# Mutating an antibody Fv against a bacterial acyl-CoA thioesterase

The starting design is an antibody Fv that sits across a largely helical patch of a bacterial acyl-CoA thioesterase. Residues are numbered sequentially along each chain.

Target: MNSTEVGRRFETTMVVKVATYDIDYANHVSNIVYFRWLEDLRLQLLEENFPLADLMAEGYMPILASSSIEYKRAIKLFDKPIGHMWIEKLGAATMQFRGEFRVDGVLTTKASHVGLFVDAVRQKPVKLPKQIVSRFENYNK

Starting design: VH: QVQLQQSGPELVKPGVSVKISCKASGYTFTSYLIYWVKQRPGQGLEWIGWILPRRGLTKYNEKFKGKATLTADTSSSTASMQLSSLTSEDSAVYFCARTKFLGLAYWGQGTSVTVSS VL: DIVLTQSPASLAVSLGQRATISCRASESLDLFGFTFMNWYQQKPGQPPKLLIYRGSKLESGIPARFSGSGSRTDFTLTINPVEADDVATYYCQQNKNFRVTFGSGTKLEIK

Light-chain F32, F34 and F98 cover a hydrophobic surface that includes target L43, M56, M61 and I63. Acidic residues flank it: light-chain R54 forms salt bridges with target E39 and D40, and heavy-chain R55 forms one with target D54. Heavy-chain F101 rests against target M14, D40 and Q44.

Every structure and outcome here comes from computational prediction, with nothing measured in a laboratory. Each step is compared with the parent, the best design up to that point.

## Step 1: heavy-chain L52→E and L102→T

Problem: Heavy-chain L52, in CDR-H2, lies against target D54, while heavy-chain L102, in CDR-H3, grazes target L52. Evaluate these mutations: is predicted binding better, worse or equivalent?

Solution: Worse, so the parent stays. The variant has no reliable pose. A glutamate beside target D54 may be repelled, though the threonine could also contribute.

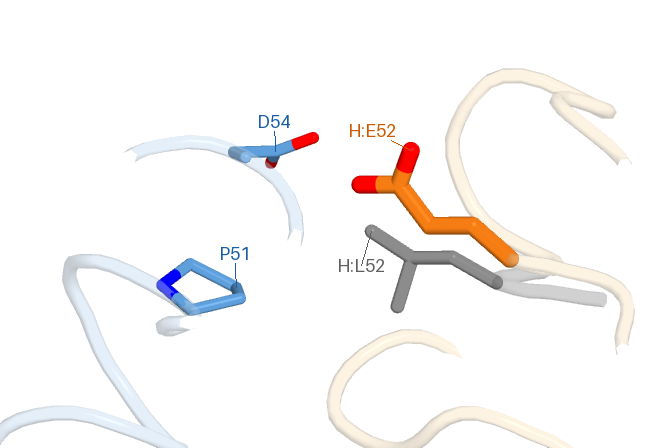
Heavy-chain L52→E overlaid on the parent's pose, with the old side chain gray, the new one orange, and target P51 and D54 blue. In every panel, a dashed line is a polar contact in that particular model; the description keeps to bonds found in a majority of the models.

## Step 2: heavy-chain R54→L and light-chain F36→I

Problem: Heavy-chain R54 (CDR-H2) brushes target P51, and light-chain F36 (CDR-L1) just reaches target M61. Would discarding this pair mean missing a better binder?

Solution: No, drop it; predicted binding declines. The Fv cannot be placed with confidence, and such faint original contacts do not explain why.

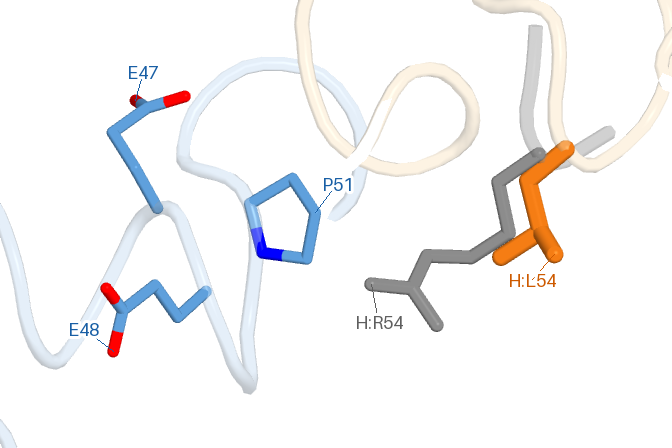
Heavy-chain R54→L overlaid on the parent's pose, with target E47, E48 and P51.

## Step 3: heavy-chain R54→H and light-chain R54→H

Problem: The heavy-chain arginine grazes target P51. The light-chain one, in CDR-L2, pairs with target E39 and D40 and leans on L43. Would this variant be preferred over the parent?

Solution: No, the parent is predicted to bind better. No dependable pose emerges. Histidine is shorter than arginine and mostly neutral, so it probably cannot maintain the light-chain salt bridges.

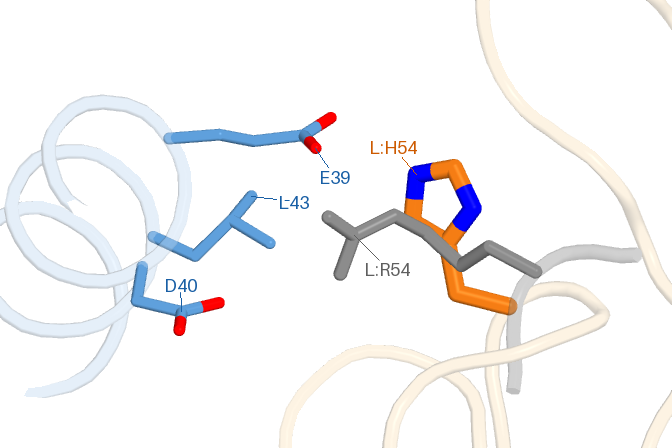
Light-chain R54→H with target E39, D40 and L43.

## Step 4: heavy-chain R54→K and L57→Y

Problem: These CDR-H2 residues make only glancing contact, with target P51 and D54 respectively. If adopted, would the mutations be worth keeping?

Solution: No, computed binding declines. The pose is uncertain. Lysine preserves the charge, so arginine's shape or tyrosine's bulk may matter, but the contacts do not settle it.

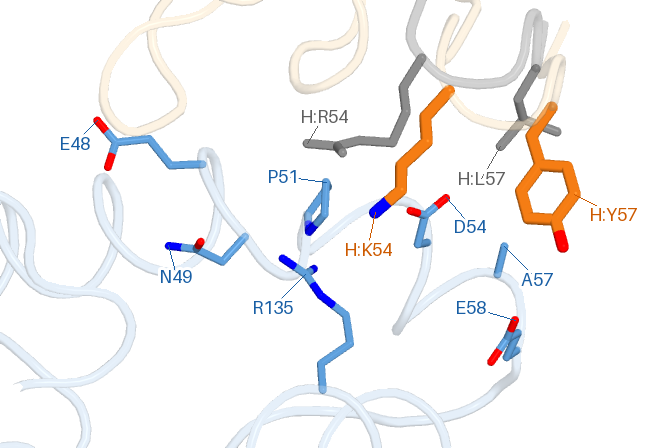
Heavy-chain R54→K and L57→Y with target residues including P51, D54, A57 and E58.

## Step 5: light-chain F32→R and Y53→F

Problem: Light-chain F32 (CDR-L1) nestles among target M61, I63, V118 and A120, and framework Y53 hydrogen-bonds to target D40. Is the variant a better, worse or equivalent binder?

Solution: A worse predicted binder, and it is set aside. It has no clear placement. Arginine brings charge to a hydrophobic patch, and phenylalanine lacks tyrosine's hydrogen-bonding hydroxyl; either could be costly.

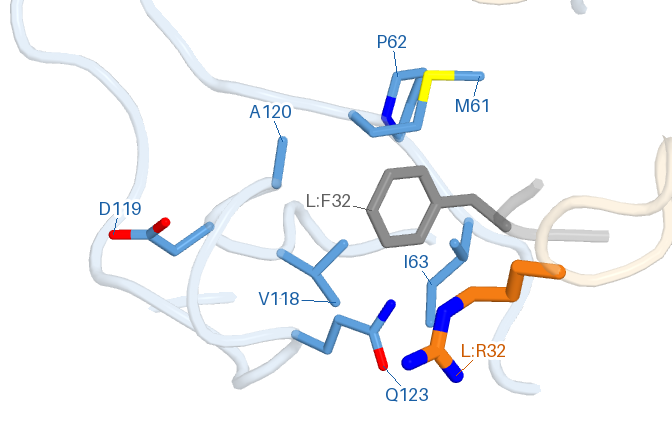
Light-chain F32→R overlaid on the parent's pose, near target M61, I63, V118 and A120.

## Step 6: light-chain F32→L and F98→K

Problem: Light-chain F32 covers the patch around target I63, while light-chain F98 (CDR-L3) contacts target L52, A53 and M56. Would skipping this pair forfeit a better binder?

Solution: No, modelled binding falls. No trustworthy pose is found. Lysine is probably costly to bury among nonpolar side chains, and leucine may cover its patch less fully than the ring.

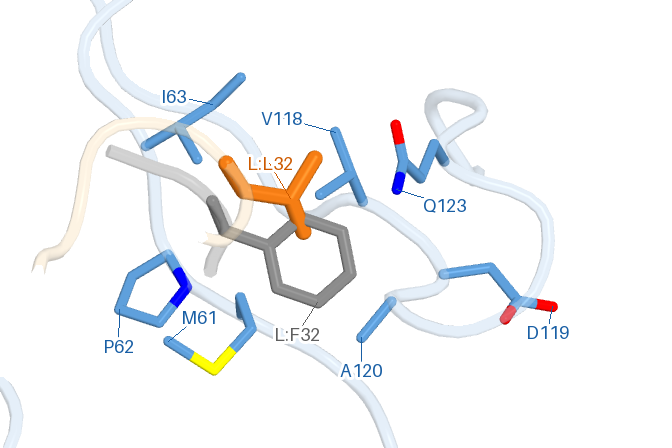
Light-chain F32→L near target M61, I63, V118 and A120.

## Step 7: heavy-chain W50→F and F101→R

Problem: Heavy-chain W50 (CDR-H2) skims target A53, and heavy-chain F101 (CDR-H3) lies against target M14, D40 and Q44. Is this variant preferable for engaging the target?

Solution: No, predicted binding favors the parent. The variant's position is unresolved. Despite the nearby target D40, arginine may be a poor substitute for the ring's packing, though its effect is not isolated.

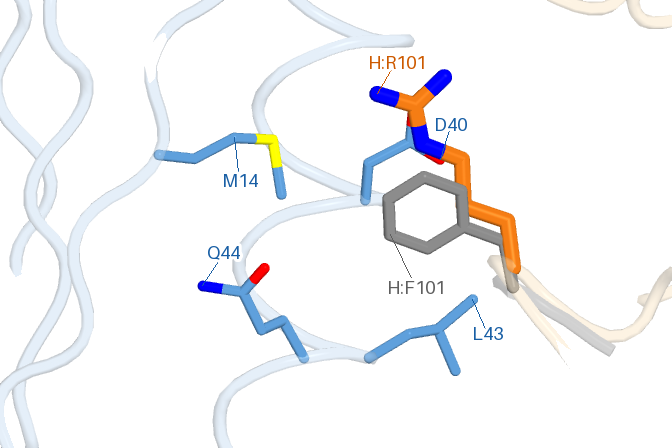
Heavy-chain F101→R overlaid on the parent's pose, with target M14, D40, L43 and Q44.

## Step 8: heavy-chain L33→H and light-chain S60→N

Problem: Heavy-chain L33 (CDR-H1) rests on target A53, while light-chain S60 (CDR-L2) has no consistent target contact. Would these mutations be worth retaining?

Solution: No, binding is expected to weaken. The complex is not confidently modelled. A polar histidine plausibly suits the methyl group of target A53 less well than leucine does.

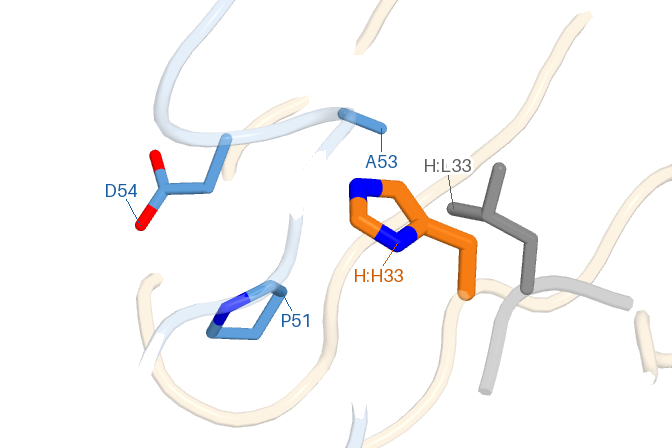
Heavy-chain L33→H with target P51, A53 and D54.

## Step 9: light-chain L58→S and F98→L

Problem: Light-chain L58 (CDR-L2) touches target Y21, and light-chain F98 sits against target L52, A53 and M56. Evaluate the pair: better, worse or equivalent?

Solution: A far better predicted binder, which becomes the parent. Light-chain S58 makes no lasting contact, light-chain L98 settles on target M56 and A57, and the pose shifts. Heavy-chain Y32 moves from target E47 to P51, heavy-chain W50 meets target A57, and heavy-chain R54 gains a salt bridge to target E58. Heavy-chain R55 loses its bridge to target D54, and heavy-chain F101 leaves target M14.

The smaller, still hydrophobic leucine may let the Fv seat better, but releasing target Y21 could also matter.

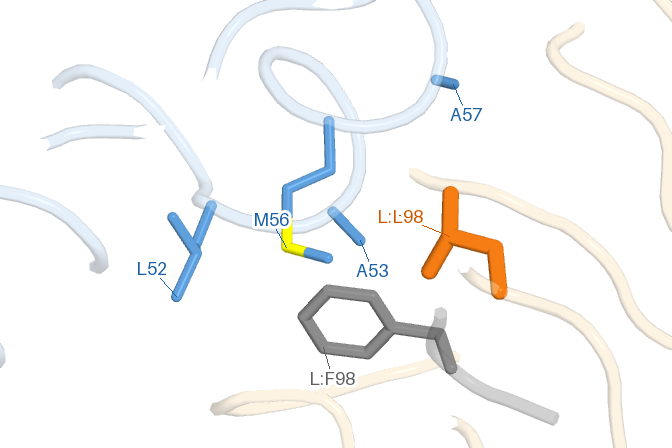
Light-chain F98→L with target L52, A53, M56 and A57.

## Step 10: heavy-chain T99→V and light-chain L31→G

Problem: Heavy-chain T99 (CDR-H3) presses on target A53, and light-chain L31 (CDR-L1) grazes target M61. Would dropping this pair mean missing a better binder?

Solution: No, drop it; predicted binding falls sharply. No reliable pose remains. Valine removes a hydroxyl and glycine may loosen CDR-L1, but the contacts alone do not explain so large a loss.

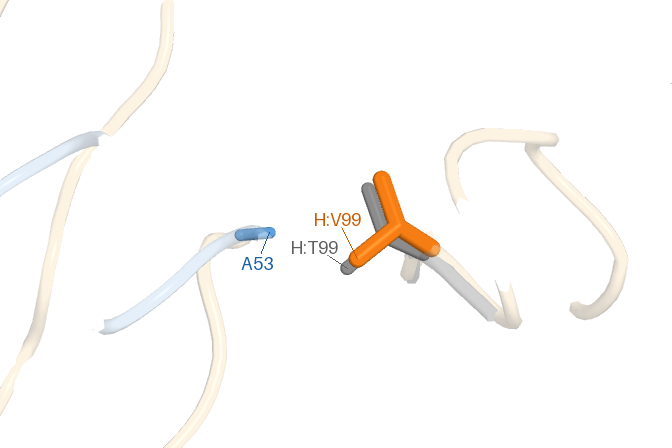
Heavy-chain T99→V overlaid on the parent's pose, with target A53.

## Step 11: heavy-chain L57→D and light-chain R54→K

Problem: Heavy-chain L57 now rests on target A57, and light-chain R54 forms a salt bridge with target E39. Would this variant be preferred over the parent?

Solution: No, the parent is predicted to bind far better. In a shifted pose, light-chain K54 bridges target E39 and D40, and heavy-chain R55 regains its bridge to target D54. However, heavy-chain D57 has no stable contact, and heavy-chain Y32, L33 and R54 lose their hold on target P51, A53 and E58, respectively. The aspartate may be repelled by this acidic helix. New salt bridges need not offset losses elsewhere.

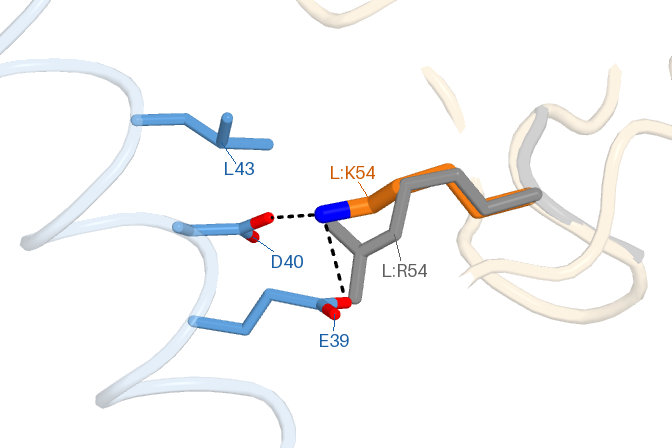
Light-chain R54→K with target E39, D40 and L43, the parent overlaid on the new pose.

## Step 12: heavy-chain L52→S and light-chain N97→L

Problem: Heavy-chain L52 lies against target D54 and E58, while light-chain N97 (CDR-L3) has no regular partner on the target. If adopted, would these mutations be worth keeping?

Solution: Yes, predicted binding improves, and both carry forward. Heavy-chain S52 only brushes target D54, and light-chain L97 lightly touches target M56 and A120. A small polar residue may suit the acids while leucine extends the hydrophobic face, but neither can be credited alone.

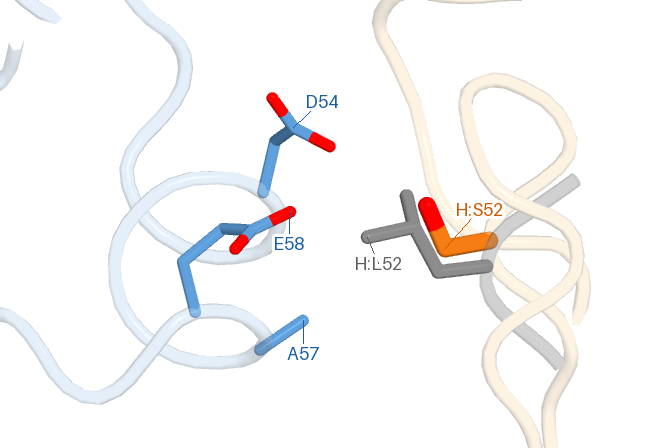
Heavy-chain L52→S with target D54, A57 and E58.

## Step 13: heavy-chain L33→M and R54→E

Problem: Heavy-chain L33 contacts target A53 and A57, and heavy-chain R54 forms salt bridges with target D54 and E58. Is the variant better, worse or equivalent?

Solution: Far worse in predicted binding, so the parent stays. The Fv adopts a different pose. Heavy-chain M33 lies against target E58 and hydrogen-bonds to it through its own backbone. Heavy-chain E54 hydrogen-bonds to target Y60 and the backbone of target K130. Reversing the charge beside two acids probably disfavors the earlier arrangement.

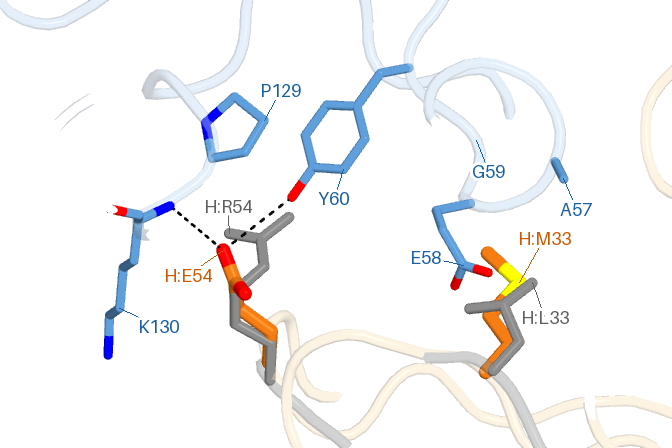
Heavy-chain L33→M and R54→E near target E58, Y60 and K130, the parent overlaid on the new pose.

## Step 14: heavy-chain L57→K and light-chain G33→D

Problem: Heavy-chain L57 now leans on target E58, while light-chain G33 (CDR-L1) makes no persistent contact. Would leaving out this pair mean missing a better binder?

Solution: Yes, keep it; it is predicted to bind better and becomes the parent. Heavy-chain K57 hydrogen-bonds to the backbone of target A57, and light-chain L31 gains packing against target M61. Light-chain D33 sits near the like-charged target E39, so the gain may come despite the aspartate, though the mutations are not tested separately.

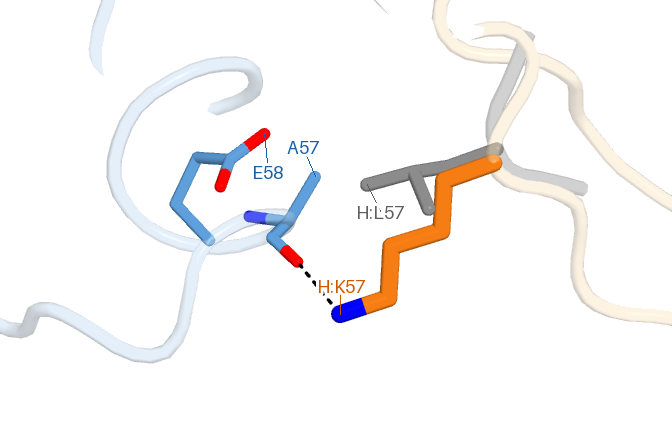
Heavy-chain L57→K with target A57 and E58.

## Step 15: heavy-chain R54→Y and light-chain F32→E

Problem: Heavy-chain R54 pairs with target D54, and light-chain F32 covers target M61, I63, V118 and Q123. Is this variant preferable to the parent?

Solution: No, the parent's computed binding is far better. The variant cannot be reliably placed. Losing a salt bridge and putting a carboxylate on a hydrophobic patch are both likely penalties.

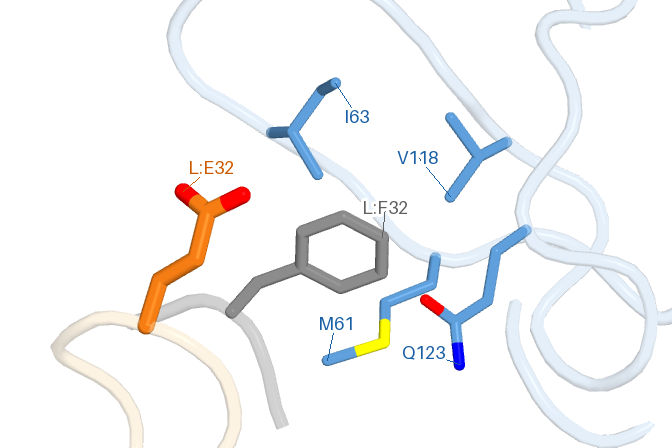
Light-chain F32→E overlaid on the parent's pose, with target M61, I63, V118 and Q123.

## The final design

The best design comes from step 14 and is predicted to bind far better than the start, with a confidently modelled interface. It carries heavy-chain L52→S and L57→K, and light-chain G33→D, L58→S, N97→L and F98→L.

Final design: VH: QVQLQQSGPELVKPGVSVKISCKASGYTFTSYLIYWVKQRPGQGLEWIGWISPRRGKTKYNEKFKGKATLTADTSSSTASMQLSSLTSEDSAVYFCARTKFLGLAYWGQGTSVTVSS VL: DIVLTQSPASLAVSLGQRATISCRASESLDLFDFTFMNWYQQKPGQPPKLLIYRGSKSESGIPARFSGSGSRTDFTLTINPVEADDVATYYCQQNKLLRVTFGSGTKLEIK

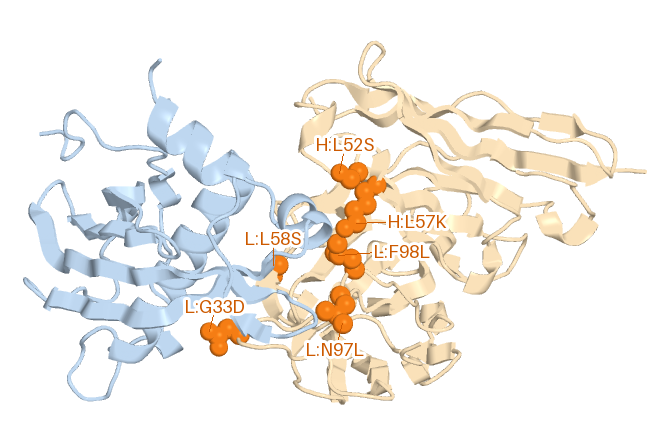
The final complex, with the target pale blue, the binder pale orange and side chains that differ from the start as orange spheres.

## What this target wants from a binder

The predictions favor a hydrophobic center. Aromatic light-chain F32, F34 and F36 cover target L43, M56, M61, I63 and V118, while heavy-chain F101 lies on target L43, Q44 and E47. Leucines suit the helix bearing target A53, M56 and A57, which heavy-chain L33 and L102 and light-chain L98 contact, supported by heavy-chain W50 and T99.

Around that center, they favor positive side chains. Heavy-chain R54 and R55 pair with target D54 and E58, and light-chain R54 and K57 with target E39 and D40. A small polar residue fits at heavy-chain 52, and lysine at heavy-chain 57.

They disfavor acids at heavy-chain 52, 54 and 57, and charges at light-chain 32 or 98 or heavy-chain 101. Every variant replacing light-chain F32 or either chain's R54 fares worse, even with lysine for arginine. Because all mutations come in pairs, these single-position preferences remain inferences.